Designing a nanobody against a YraN family protein

Target, a YraN family protein from Changpingibacter yushuensis: MTSKLDHIPAFPVNGSTHEIGAWGESLACKHLEARGFLILDRNWRTRYGELDVVAWSEPDATLIAVEVKTRREGGQVPAVLAISRQKVSRLRSMLGQWLAVHEVRSSALRVDLVAVTVNDAAGWYLEHIEAIA

Starting nanobody (VHH): QVQLQESGGGLVQAGGSLRLSCAASGRTSILSTMGWFRQAPGKEREFVTAIWLYLDMTNYADSVKGRFTISRDNAKNTAYLQMNSLKPEDTAVYYCAGSRLLGTGFPRVYDYWGQGTQVTVSS

Backbone model:
Amino acid sequence: MTSKLDHIPAFPVNGSTHEIGAWGESLACKHLEARGFLILDRNWRTRYGELDVVAWSEPDATLIAVEVKTRREGGQVPAVLAISRQKVSRLRSMLGQWLAVHEVRSSALRVDLVAVTVNDAAGWYLEHIEAIA
Amino acid sequence: QVQLQESGGGLVQAGGSLRLSCAASGRTSILSTMGWFRQAPGKEREFVTAIWLYLDMTNYADSVKGRFTISRDNAKNTAYLQMNSLKPEDTAVYYCAGSRLLGTGFPRVYDYWGQGTQVTVSS
């Protein structure tokens, strides 16, 4: 049986900022899927910015904008403090625009943060902070 | 909250095998990662392996790849470390550890630790 790409991608040790960010987003999506979320969209852009991941929680019919941040160890602030209230408000507004364009019916909108912290030895950990807005 | 208890350590000759167990009790549903670290005398605690419980995927330190296998039995809330082709440099106290976070390689994010079990590999 051929194994498809159902493993977590290896950390790109010598990767560019773009490669590390893409790796972090892939990790976030694997985490979300394993936790039962449906991924509806990725990297959805407007004139006001980008939604990294748009996810759906079936049990409570909730549409979720998931902001993904990959950062190196030595970040001196907790993950929830690394994103401004202004950014969170913008993400929620953009999620509303996504909902309207795709004509989806949801019971709630939510913004989540997934922060991935990496170290120099290719170690990492993932924090999923739900409902930051 | 979560208690971890290792067992299965002992003395074994180089080239031999040993299987460690780590029984988890308490609020085990909060764990996302279970792993093994080891510490030889005079050295820092080092990462050996981890299993990501809801992804059912594993990660290994380079020094043990191909020789060690982590697995779990969810019904018993127990993780296992099968150690094959043991070398004298594998001699250490082996600690089971648990984290609420998905991850590897960061001892400080593991909130729960067992008391350790000695593994001694003689030449």

The site centres on the target's strand residues Thr117 to Asn119 and Ala122 to Glu127. It also includes Ile8 and Glu73 in loops and a helical patch around His31. The binder's CDR3 pairs backbone to backbone with target Trp124 and Leu126, while its CDR2 meets Ile8, Trp124 and the helix. Numbering is sequential along each chain, with no antibody scheme applied.

Every structure and binding outcome here is computed, and none has been measured. Each round makes substitutions in the incumbent, the best binder so far, and is judged against it.

1. Problem: What does L101Y/G103M/G105E, in CDR3, do to the predicted strength of the complex? Solution: It weakens it greatly. Originally, binder Leu101 rests on target Tyr125 and Glu127, and the glycines only graze the strands. The variant has no reliable pose. Larger side chains may crowd the loop, but none can be blamed individually.

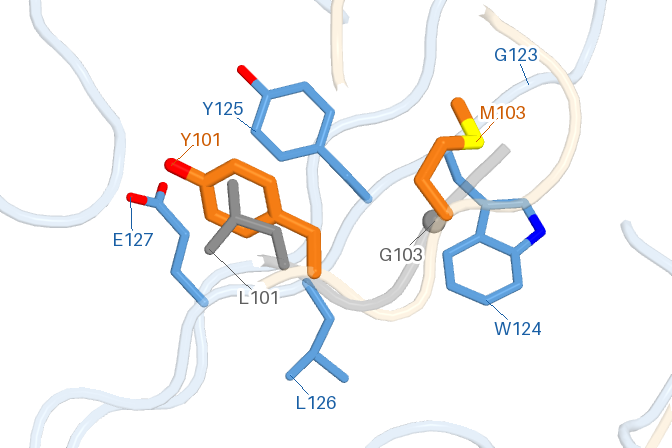
L101Y and G103M near target Gly123 to Glu127, with old side chains gray, new ones orange and target residues blue. The close-ups each come from a single predicted structure, whose polar contacts are dashed; the text goes by what most predictions agree on, which may be fewer bonds.

2. Problem: Is predicted binding enhanced by G103E alone? Solution: No, it is diminished. Binder Gly103 skims target Trp124 and Tyr125, and with glutamate there the complex cannot be placed with confidence. A charge may be poorly suited to this aromatic surface.

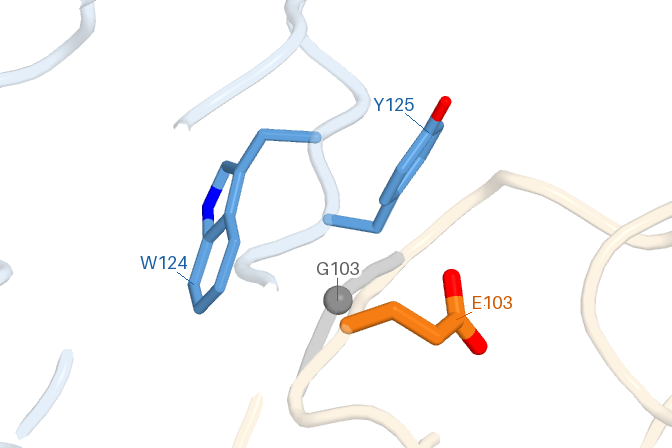
G103E beside target Trp124 and Tyr125.

3. Problem: Where does G103V stand against the incumbent in predicted binding? Solution: Far ahead, and it becomes the incumbent. Binder Val103 packs against target Tyr125, which glycine hardly reached, and binder Thr104 gains a hydrogen bond to the backbone of target Trp124. A compact, nonpolar side chain probably fills spare room and may also steady the loop.

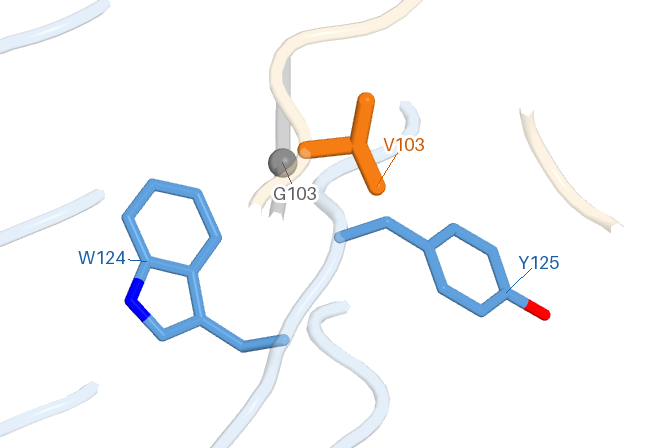
G103V beside target Trp124 and Tyr125.

4. Problem: Does L102I, in CDR3, make a weaker binder in the model? Solution: No, just an equivalent one, so the incumbent stays. Like leucine, binder Ile102 touches target Trp124 and pairs with the backbone of target Leu126. It gives up contact with target His31 at no evident cost.

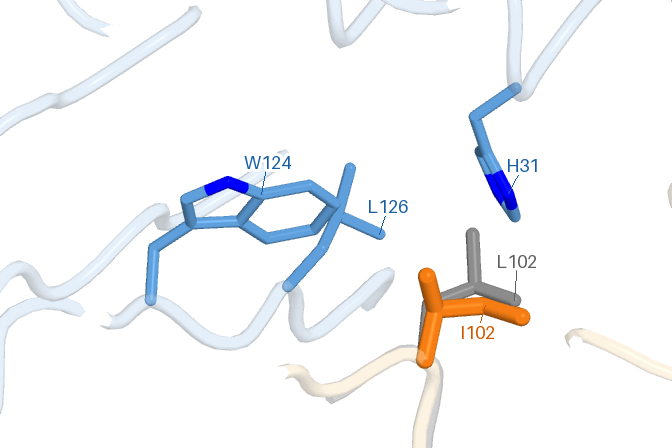
L102I among target His31, Trp124 and Leu126.

5. Problem: Is G105L/F106Y/R108L, in CDR3, a gain or a loss for predicted binding? Solution: Seemingly a large loss. In the incumbent, binder Gly105 hydrogen-bonds through its backbone to target Asn119, binder Phe106 nestles among the strands, and binder Arg108 forms a salt bridge with target Glu73. Changing them together leaves no dependable pose, so their effects cannot be separated.

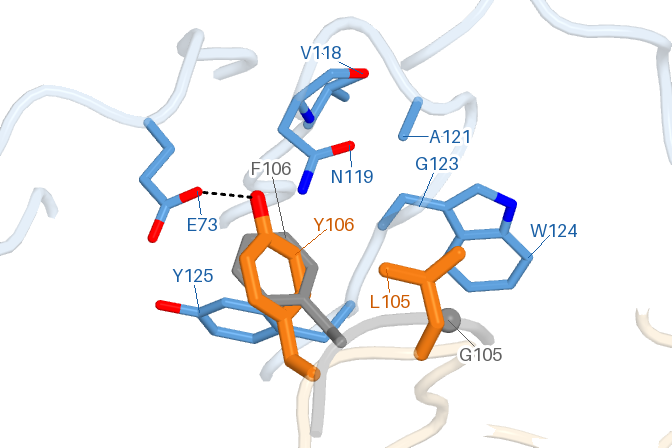
F106Y and G105L near target Glu73, Asn119, Trp124 and Tyr125.

6. Problem: Is predicted binding preserved, improved or reduced by F106Y alone? Solution: It is sharply reduced. Binder Phe106 lies against target Glu73, Thr117 to Asn119 and Gly123 to Tyr125. Tyrosine adds a hydrogen bond to Glu73 but loses Thr117 and Val118. The hydroxyl probably keeps the ring from seating fully, and the new bond does not compensate.

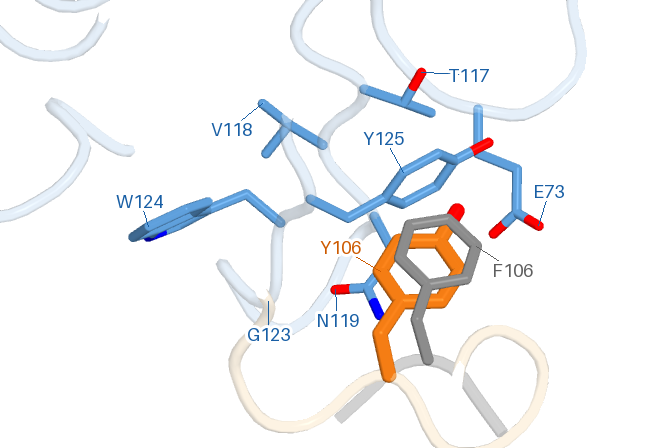
F106Y among target Glu73, Thr117 to Asn119 and Gly123 to Tyr125.

7. Problem: What does S32A/R100T/L101I, spanning CDR1 and CDR3, do to the predicted strength of the complex? Solution: It strengthens it, and all three substitutions carry forward. Binder positions 32 and 100 make no lasting target contact before or after, and Ile101 lies on target Tyr125 as leucine did. Binder Leu55 gains contact with target Ile8, while binder Thr104 loses its added hydrogen bond. These contacts do not explain the gain.

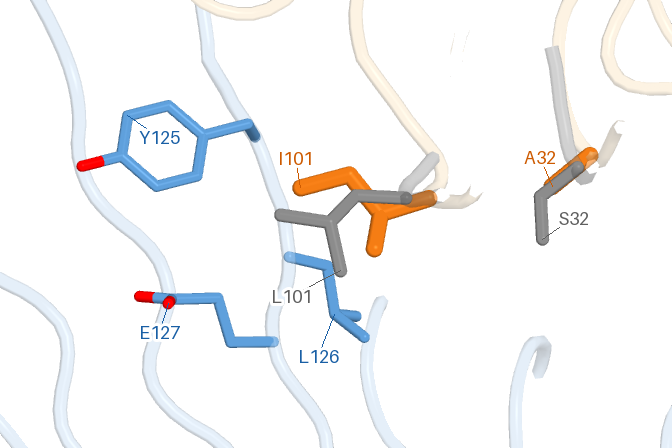
L101I and S32A, shown with target Tyr125, Leu126 and Glu127.

8. Problem: Is predicted binding enhanced by V109S, in CDR3? Solution: No, it is greatly diminished. Binder Ser109 still touches target Tyr125, but a small polar group probably covers the ring less well than valine. Farther away, binder Tyr54 stops packing against target His31.

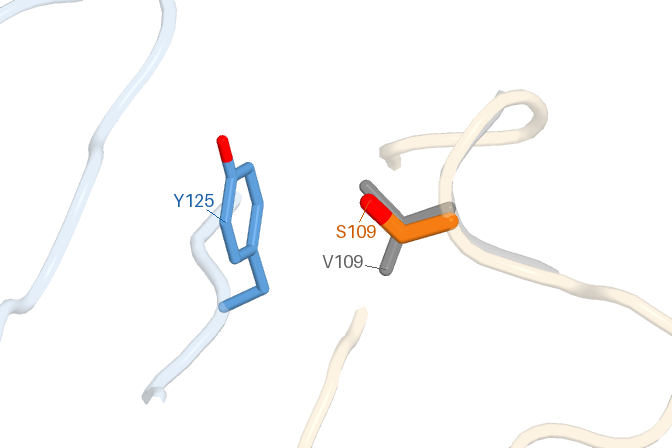
V109S beside target Tyr125.

9. Problem: Where does W52Q, in CDR2, stand against the incumbent in predicted binding? Solution: Ahead, making it the new incumbent. Binder Trp52 touched target Ile8 and Trp124, whereas glutamine keeps only Trp124. Binder Met57 trades target His7 for Trp124, binder Leu55 leaves target Ile8, and binder Thr104 recovers its hydrogen bond. A slimmer side chain may let its neighbours settle around the target's tryptophan.

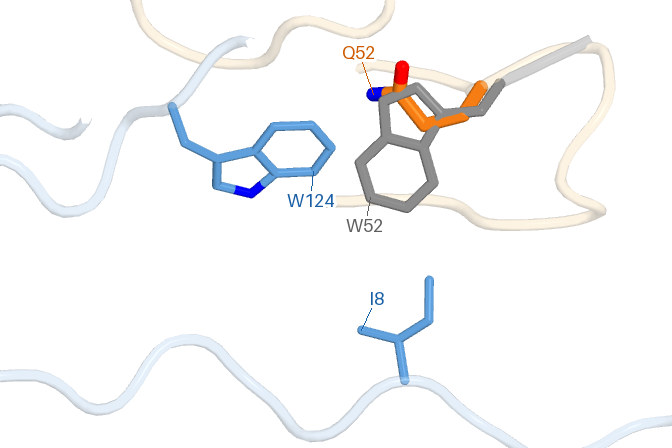
W52Q beside target Ile8 and Trp124.

10. Problem: Does N59G/T104V/F106H, spanning CDR2 and CDR3, make a weaker binder in the model? Solution: Yes, much weaker. Binder position 59 loses its faint touch on target Trp124. Binder Val104 keeps the backbone pairing with that residue but lacks threonine's hydroxyl for the added bond. Binder His106 hydrogen-bonds to target Asn119, which binder Gly105 releases, and loses target Glu73, Thr117 and Val118. Any of these changes could contribute.

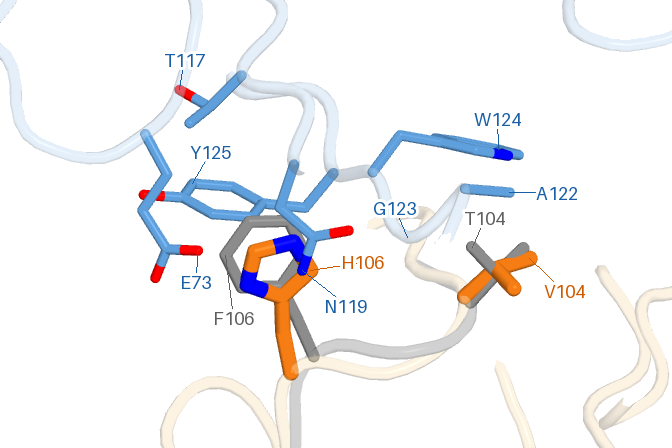
F106H and T104V near target Glu73, Thr117, Asn119 and Ala122 to Tyr125.

11. Problem: Is F106H alone a gain or a loss for predicted binding? Solution: Seemingly a loss. Binder His106 hydrogen-bonds to target Glu73 but leaves target Thr117 to Asn119. Binder Thr104 and Gly105 form bonds to target Ala122, and Gly105 lets go of target Asn119. As with tyrosine, a more polar ring appears to fit less well. The drop is milder than in round 10, suggesting that N59G, T104V or both added a cost there.

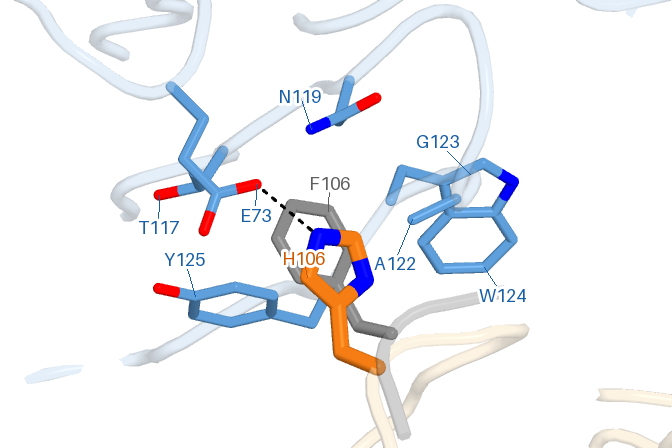
F106H among target Glu73, Thr117, Asn119 and Ala122 to Tyr125.

12. Problem: Is predicted binding preserved, improved or reduced by V109I? Solution: It is preserved, and valine stays. Both side chains rest on target Tyr125. Taken with the serine result, this suggests that binder position 109 needs a nonpolar group but gains nothing from an extra carbon.

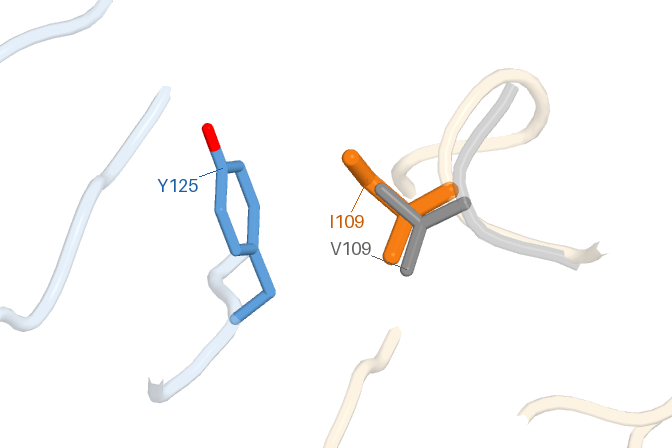
V109I beside target Tyr125.

13. Problem: What does the reversion I101L do to the predicted strength of the complex? Solution: Nothing notable, so isoleucine stays. Binder Leu101 only brushes target Tyr125 to Glu127, where isoleucine packed against Tyr125, and binder Gln52 loses target Trp124. This tolerance hints that round 7 owed more to S32A or R100T, though neither is tested alone.

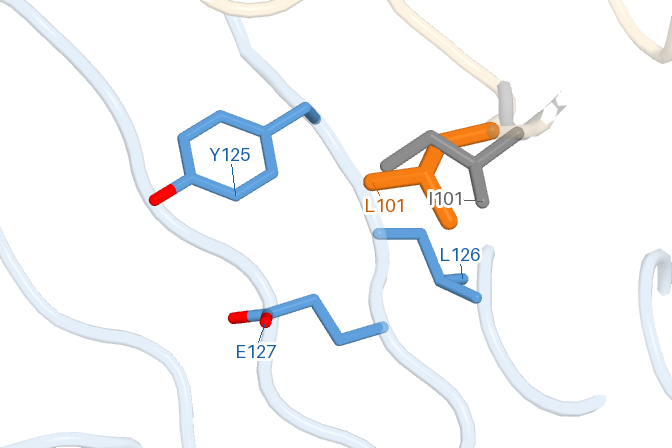
I101L beside target Tyr125, Leu126 and Glu127.

14. Problem: Is predicted binding enhanced by L102M/V103I/F106L? Solution: No, it is greatly diminished. In the incumbent, these CDR3 residues cover target His31 and much of the strand surface, including Trp124 to Leu126. The replacements are all nonpolar, yet no trustworthy pose emerges. Shape probably matters as well as hydrophobicity, though the responsible substitution is unknown.

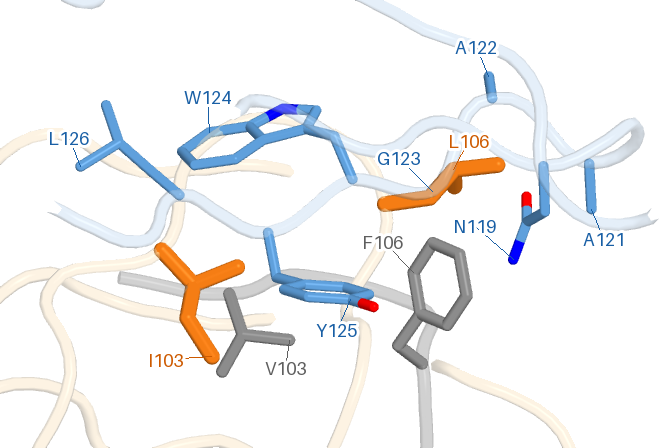
F106L and V103I, overlaid on the incumbent's pose, near target Asn119 and Ala121 to Leu126.

15. Problem: Where does Y54M/F106Y/R108Y, spanning CDR2 and CDR3, stand against the incumbent in predicted binding? Solution: Far behind. Binder Tyr54 hydrogen-bonds to target His31 and lies along the helix, whereas methionine merely grazes target Ala34. Binder Tyr106 again misses target Thr117 and Val118. Binder Tyr108 exchanges the salt bridge to target Glu73 for contacts with target Gly75 to Val77. F106Y was already costly alone, so the share of the other substitutions is uncertain.

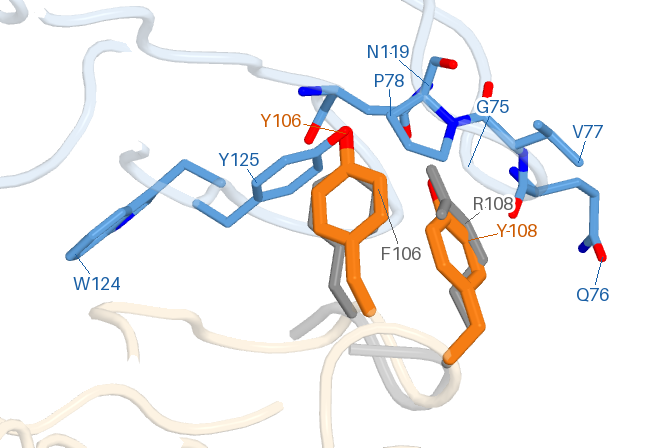
F106Y and R108Y near target Gly75 to Pro78, Asn119, Trp124 and Tyr125.

16. Problem: Does Q52M make a weaker binder in the model? Solution: No, an equivalent one, and glutamine stays. Binder Met52 keeps target Trp124 and adds target Ile8. Binder Ile51 reaches target Leu5, and binder Met57 moves from target Trp124 to Asp6 and Lys30. Since glutamine and methionine fare alike, a slim, flexible shape may matter more here than polarity.

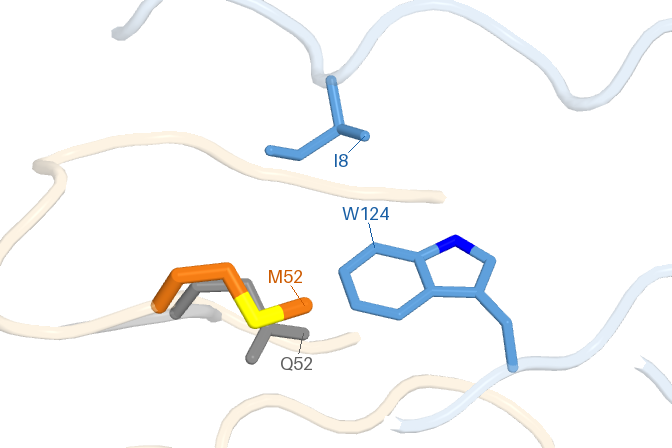
Q52M beside target Ile8 and Trp124.

17. Problem: Is L102F a gain or a loss for predicted binding? Solution: Seemingly a large loss. Binder Phe102 retains target His31 and Trp124 and the backbone bond to target Leu126, but no longer packs against Leu126. Binder Tyr54 also loses its hold on target His31 and Ala34. The ring is probably too bulky for a space that accepts leucine or isoleucine, and so disturbs the contact with the helix.

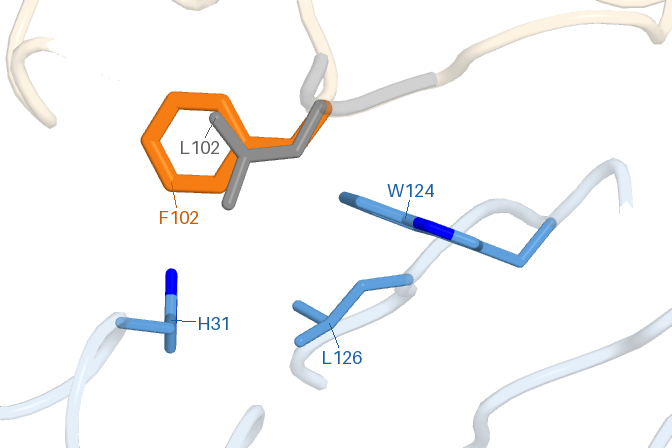
L102F among target His31, Trp124 and Leu126.

The best design overall is the incumbent from round 9, carrying S32A/W52Q/R100T/L101I/G103V. It is predicted to bind far better than the starting nanobody, and its interface is modelled with confidence.

Final sequence: QVQLQESGGGLVQAGGSLRLSCAASGRTSILATMGWFRQAPGKEREFVTAIQLYLDMTNYADSVKGRFTISRDNAKNTAYLQMNSLKPEDTAVYYCAGSTILVTGFPRVYDYWGQGTQVTVSS

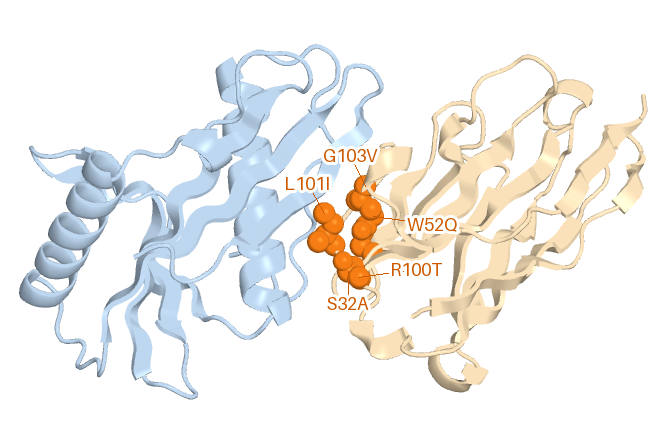
The whole final complex, with the target pale blue, the binder pale orange and the side chains that differ from the start as orange spheres.

The predictions favor a CDR3 that pairs with the backbone of target Trp124 and Leu126 and covers the nearby surface with well-fitted nonpolar groups. Binder position 106 does best with phenylalanine, which reaches target Thr117 and Val118. Around target Tyr125, the preferences are valine at binder position 103, valine or isoleucine at 109, and leucine or isoleucine at 101. Position 102 likewise accepts leucine or isoleucine, and position 52, beside target Trp124, prefers glutamine to tryptophan, with methionine doing as well as glutamine.

Binder Tyr54, Thr104, Gly105 and Arg108 supply polar links to target His31, Trp124, Asn119 and Glu73, respectively. They seem worth keeping, although each was changed only alongside other substitutions. The predictions argue against tyrosine or histidine at binder position 106, glutamate at 103, serine at 109 and phenylalanine at 102, and against trading close nonpolar packing for a new hydrogen bond.